# A nanobody against a phage DNA-binding protein

A tyrosine sits near the end of a helix in this target, just before the chain runs out into a tail rich in glutamate. The target is a DNA-binding protein from Caudoviricetes, the tailed phages, and the binder is a 123-residue nanobody. All the structures and binding effects here come from computation, not from measurement.

Target sequence: MTMQHSTAEKRKRAERLVENLPDMLTASEVMEFFRVSRTTVGEWLKNGSLPGSMKIGRDWRIPKTDIIDLAIKMYGNTEETGEED

Starting nanobody: QVQLQESGGGLVQAGGSLRVSCAASGRSASSATMAWFRQAPGKEREFLAAMNSDGYTLYGDSVRGRFTISRDYAKNSVDLQLDGLRPEDTAVYYCAAMLLIRRRGRLEQRYYWGQGTQVTVSS

This is the structural model for those sequences.
């Protein structure tokens, strides 16, 4: 039996997940949040997965709304079970 | 909580194709987002593709159009079809399960990794 979350529930979960993140993130902060490499974040910037992002000089600024939208797609129906400790 | 087993790696000629498979088991496996990464010697682990439990897919830019992620319902696995292989695709291919857990009242990401399957593309 697979838990299905409504669209509103998916967004609410994603918003809770990112509540302590700044409104605009650096690439390093995205790497830390998703636990992925710089190469991976670069791929996401290139393929439109973070569409509101802007390159300012040599640095990226990634809006938190892009992180929420991506988290909805990546984690929308994932199980929220059990504490590990 | 999730165990992952990759299979299907091997040696293939340039221009050839290979299918790698990822069997996921455990209580959280059915809701997890499944992903494929690869790592060549001396390089960072590179994202290739992901599919969430709803079938949404996301591909890495470097493999766009050549690799296809899919679900094999008969095998209960998530597969990556590797087409148009080149020697630079030589790497260990890793399956990952990405999910959320609740820990001390907070939602946290949890990633589970398989041990990898070697793909070698000869020129």
């Amino acid at each position: 039996m697979t838990m299905q979350h409504s669209t509103a529930e998916k967004r609410k979960r994603a918003e809770r997940l990112v509540e302590n993140l700044p409104d605009m993130l650096t690439a390093s902060e995205v790497m830390e949040f998703f636990r992925v490499s710089r190469t991976t974040v670069g791929e996401w910037l290139k393929n439109g997965s973070l569409p509101g992002s802007m390159k300012i000089g040599r640095d990226w600024r990634i809006p938190k709304t892009d992180i929420i939208d991506l988290a909805i797609k990546m984690y929308g129906n994932t199980e929220e079970t059990g504490e590990e400790d | 909580q999730v165990q992952l087993q990759e299979s299907g790696g091997g040696l293939v000629q340039a221009g050839g194709s290979l299918r790698v498979s990822c069997a996921a088991s455990g209580r959280s496996a059915s809701s997890a987002t499944m992903a494929w990464f690869r790592q060549a010697p001396g390089k960072e682990r590179e994202f290739l593709a992901a599919m969430n439990s709803d079938g949404y897919t996301l591909y890495g830019d470097s493999v766009r159009g050549r690799f296809t992620i899919s679900r094999d319902y008969a095998k209960n696995s998530v597969d990556l079809q590797l087409d148009g292989l080149r020697p630079e695709d030589t790497a260990v291919y890793y399956c990952a399960a990405m999910l959320l857990i609740r820990r001390r009242g907070r939602l946290e990401q949890r990633y589970y990794w398989g041990q990898g399957t070697q793909v070698t593309v000869s020129s």

Residues are numbered sequentially along each chain, without an antibody numbering scheme. The tyrosine is the target's Y75. Each trial mutates the best design so far and is compared with it.

## CDR1 and the acidic tail

Trial 1, S28T+S31R, is predicted to bind worse. The binder's S31 rests against the target's T78 and E79 and hydrogen-bonds to the E79 backbone, while S28 only grazes the tail. Arginine might seem to suit these acidic surroundings, but the variant cannot be placed reliably, and neither mutation can be blamed alone.

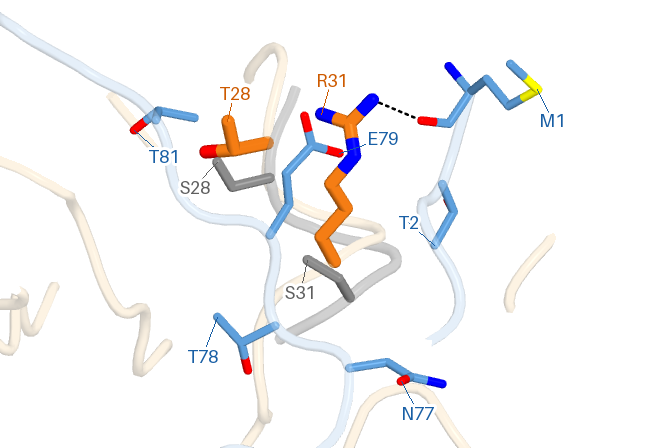
S28T+S31R near the target's T78, E79 and T81, with old side chains in gray, new ones in orange and target residues in blue. The close-ups each come from a single predicted structure, whose polar contacts are dashed; the text follows the consensus of the predictions, so the two can differ.

## CDR3 around the tyrosine

In trial 2, R106K leaves predicted affinity essentially unchanged. The CDR3 arginine brushes the target's N20, and lysine brushes E19 and N20. Swapping positive side chains at such a peripheral spot seems to matter little, and the starting design stays.

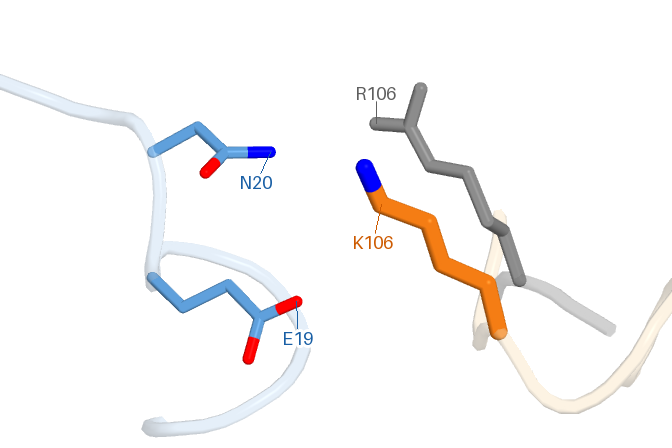
R106K beside the target's E19 and N20.

Trial 3, M98I, is computed to be favorable. Methionine only skims the target's M74, Y75 and T78, whereas isoleucine settles against Y75. Its stiffer, branched shape may support the ring better. The binder's T33 also gains contact with Y75, though D54 loses its salt bridge to the target's K10. M98I is carried forward.

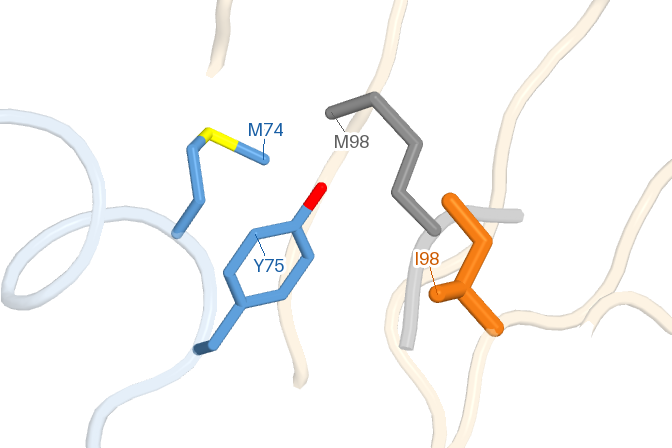
M98I with the target's M74 and Y75.

With Q109P in trial 4, predicted affinity is lower. The binder's glutamine lies against the target's F33 and Y75 and hydrogen-bonds to the F33 backbone. The proline variant has no dependable pose, perhaps because proline is too short for this patch and constrains the loop.

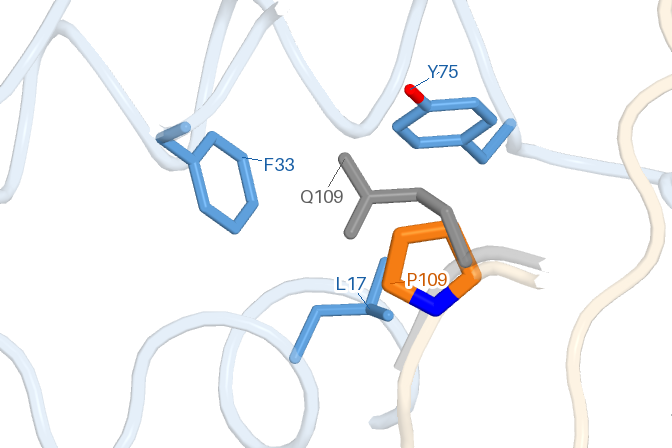
Q109P near the target's L17, F33 and Y75.

Trial 5, L100T, is predicted to bind far worse. The binder's leucine touches the target's L17, Y75, T78 and E80, while its backbone pairs with the tail at E79 and T81. Threonine leaves the placement uncertain. A smaller, more polar side chain probably cannot fill the hydrophobic space by L17 and Y75.

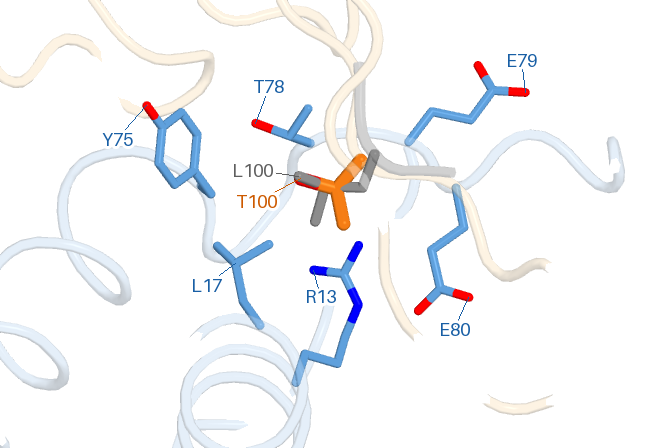
L100T laid onto the earlier design's pose, with the target's L17, Y75 and T78 to E80.

Y111S, in trial 6, is computed to be strongly unfavorable. The binder's tyrosine leans on the target's R35, and an aromatic face is a good partner for arginine's long side chain and flat, charged tip. Serine offers no such surface, which may be why no reliable pose emerges.

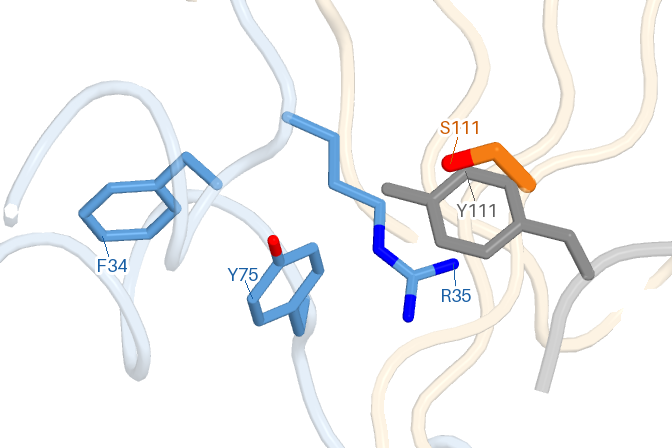
Y111S near the target's F34, R35 and Y75.

## CDR2 along the helix

Trial 7 makes A50L, and predicted affinity is higher. Alanine hardly reaches the target's M74, but leucine makes proper contact, plausibly filling a gap beside the nonpolar methionine. The binder's F47 regains contact with the target's T40, while R64 loses a salt bridge to the target's E43. A50L joins M98I in the best design so far.

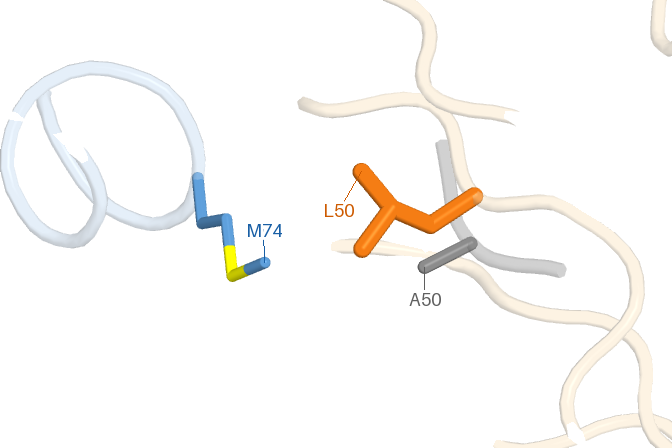
A50L beside the target's M74.

In trial 8, N52D is predicted to bind worse. The binder's asparagine hydrogen-bonds to the backbone of the target's K73, while aspartate makes only glancing contact with K73, M74 and N77. The likely reason is that an amide can donate a hydrogen bond to a backbone carbonyl, and a carboxylate cannot.

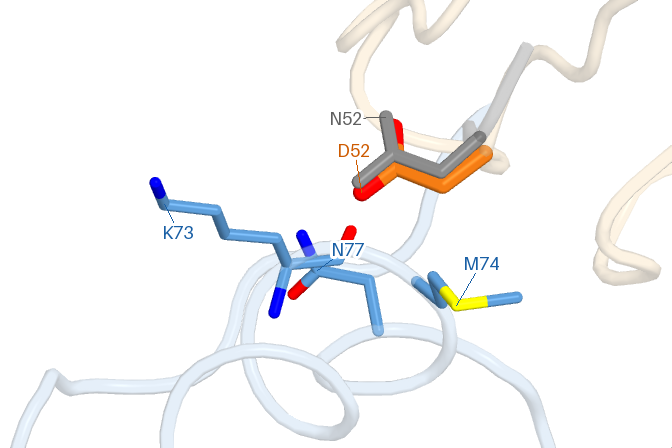
N52D with the target's K73, M74 and N77.

Predicted affinity is much lower for D54H in trial 9. In the best design so far, the binder's aspartate again forms a salt bridge with the target's K10, and it hydrogen-bonds to N77. Histidine is bulkier and lacks the negative charge, which could explain why the variant finds no convincing pose.

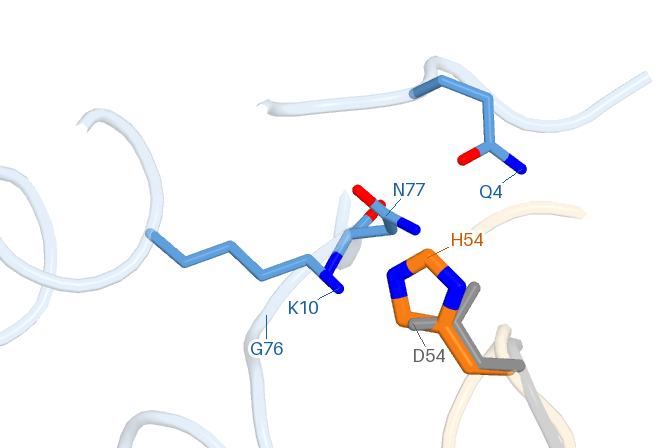
D54H laid onto the earlier design's pose, with the target's Q4, K10 and N77.

Trial 10, Y56L, is computed to be very unfavorable. Both tyrosine and leucine lie against the target's K73, so the contacts do not explain the drop. A broad ring may simply cover the lysine better.

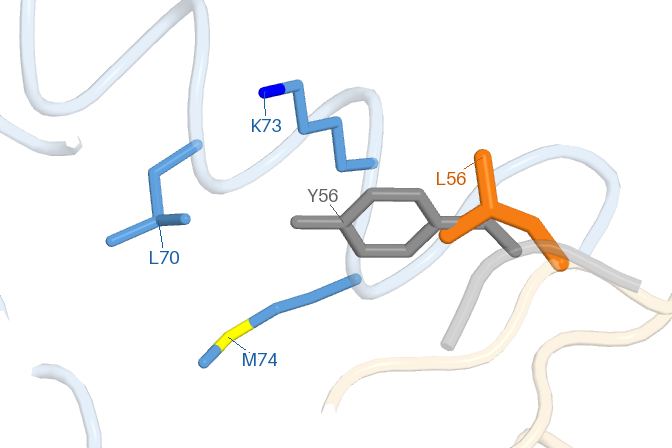
Y56L with the target's L70, K73 and M74.

## CDR3 between the aromatic patch and the tail

Q109L, in trial 11, is predicted to bind better. Leucine gives up glutamine's hydrogen bond to the target's F33 backbone but touches F34 as well as F33 and Y75, and a nonpolar side chain plausibly suits these rings. The pose also shifts, bringing the binder's F37 onto the target's R35 and moving the binder's L50 from M74 to Y75. Q109L is kept.

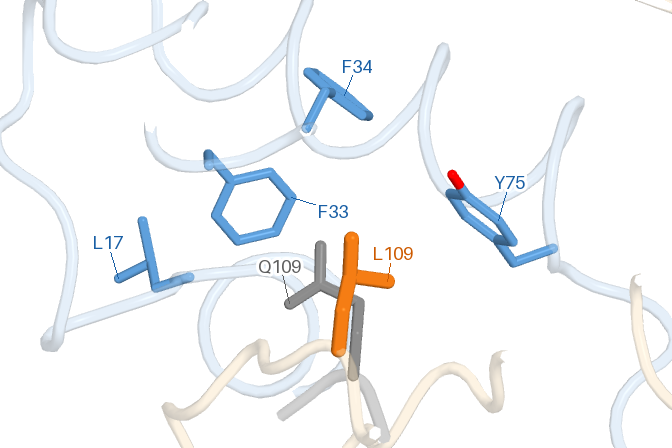
Q109L among the target's L17, F33, F34 and Y75.

In trial 12, L99R is computed to be unfavorable. The binder's leucine rests on the target's T78, whereas arginine only skims T78 through T81 and forms no salt bridge with the glutamates there. A close contact appears to be traded for a charge that finds no partner.

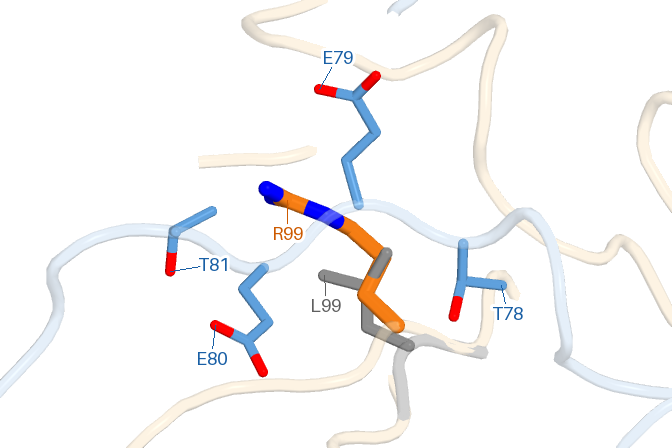
L99R with the old binder laid onto the new pose, beside the target's T78 to T81.

Trial 13, L107W, lowers predicted affinity. In the current pose, the binder's leucine nestles against the target's V18, F33 and I68, with a backbone hydrogen bond to N20. Tryptophan lies against R13, R16 and L17 instead, so the larger ring may not fit where leucine does.

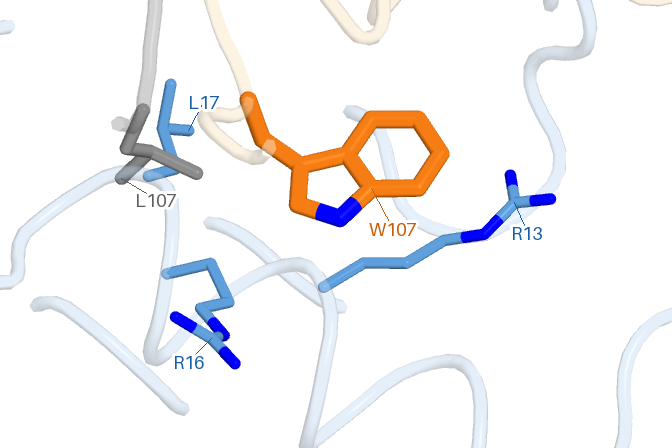
L107W with the old binder laid onto the new pose, beside the target's R13, R16 and L17.

R104S, in trial 14, is predicted to bind worse. Neither side chain holds a lasting contact with the target, so there is no direct explanation. Elsewhere, the binder's L100 loses the target's Y75 and its F37 loses R35, hinting at an indirect effect.

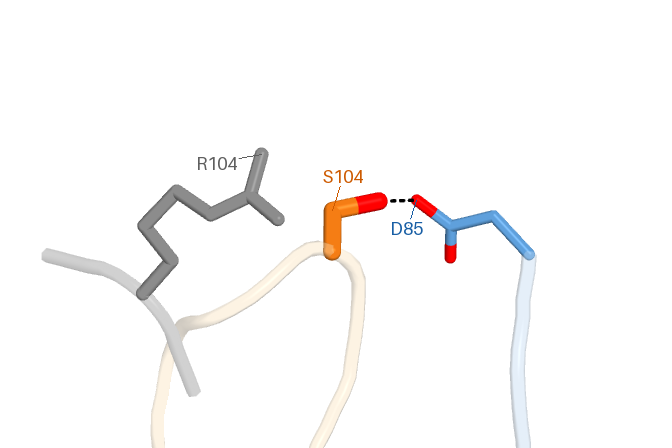
R104S with the old binder laid onto the new pose, shown with the target's D85.

For L109P in trial 15, predicted affinity is far lower. Proline keeps the target's Y75 but loses F33 and F34, and as the pose shifts, the binder's T33 and L50 come away from Y75. As in trial 4, proline seems unable to span the aromatic patch.

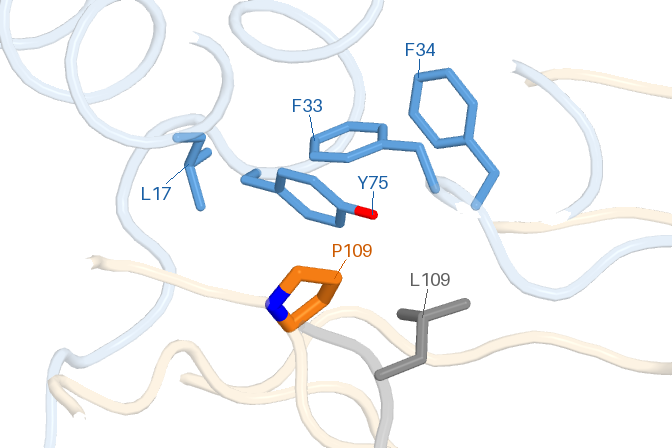
L109P with the target's L17, F33, F34 and Y75.

Trial 16, L100N, is predicted to bind much worse. Here the binder's leucine sits against the target's A71, I72 and Y75. Asparagine loses these contacts and hydrogen-bonds with T78 and T81 in the tail. Together with L100T, this suggests that polar contacts cannot replace leucine's hydrophobic bulk.

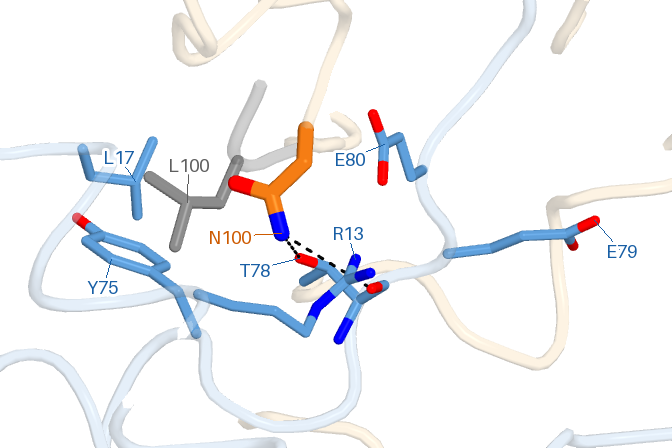
L100N with the old binder laid onto the new pose, near the target's L17, Y75 and T78.

In trial 17, L109Q+R110Y is computed to be favorable, and both mutations are kept. The restored glutamine hydrogen-bonds to the target's F33 backbone and touches L17, F33 and Y75. The pose shifts, returning the binder's L50 to the target's M74 and bringing its L58 onto W44.

This comparison cannot separate the two mutations. However, the result differs from the trial 7 design only by R110Y, which points indirectly to that change. Neither arginine nor tyrosine at 110 keeps a steady hold on the target, so contacts leave the reason open.

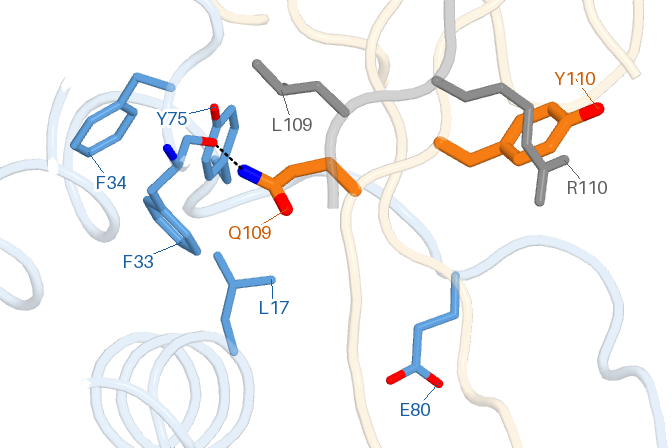
L109Q+R110Y with the target's L17, F33, F34, Y75 and E80.

## The whole interface

The trial 17 design is the best overall. It differs from the start by A50L+M98I+R110Y, has a confidently modelled interface, and is predicted to bind far better.

Final nanobody: QVQLQESGGGLVQAGGSLRVSCAASGRSASSATMAWFRQAPGKEREFLALMNSDGYTLYGDSVRGRFTISRDYAKNSVDLQLDGLRPEDTAVYYCAAILLIRRRGRLEQYYYWGQGTQVTVSS

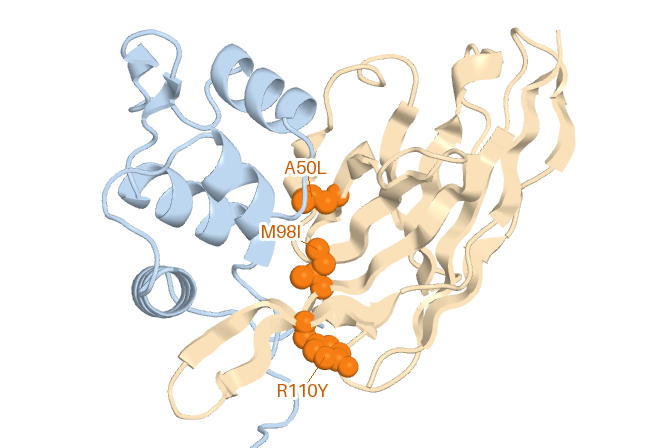
The final complex, with the target in pale blue, the binder in pale orange and side chains that differ from the start as orange spheres.

## What this target wants

The predictions favor hydrophobic side chains around the target's M74, Y75 and L17, supplied by the binder's L50, I98 and L100. Binder position 109 needs to reach the target's F33 and Y75, which either glutamine or leucine can do. Leucine is also preferred to the alternatives tried at 99 and 107.

Around that core, the predictions favor aromatic rings against the target's basic side chains, with the binder's Y56 on K73 and Y111 on R35. They also favor the binder's N52 as a hydrogen-bond donor to the K73 backbone and its D54 as a negative partner for K10. The binder's R104 and Y110 look worth keeping, though their contacts do not say why.

The changes to avoid, by these computations, are small polar residues at 100, proline at 109, tryptophan at 107, aspartate at 52, histidine at 54 and loss of the rings at 56 or 111. The acidic tail is tempting, but neither trial that adds an arginine beside it raises predicted affinity.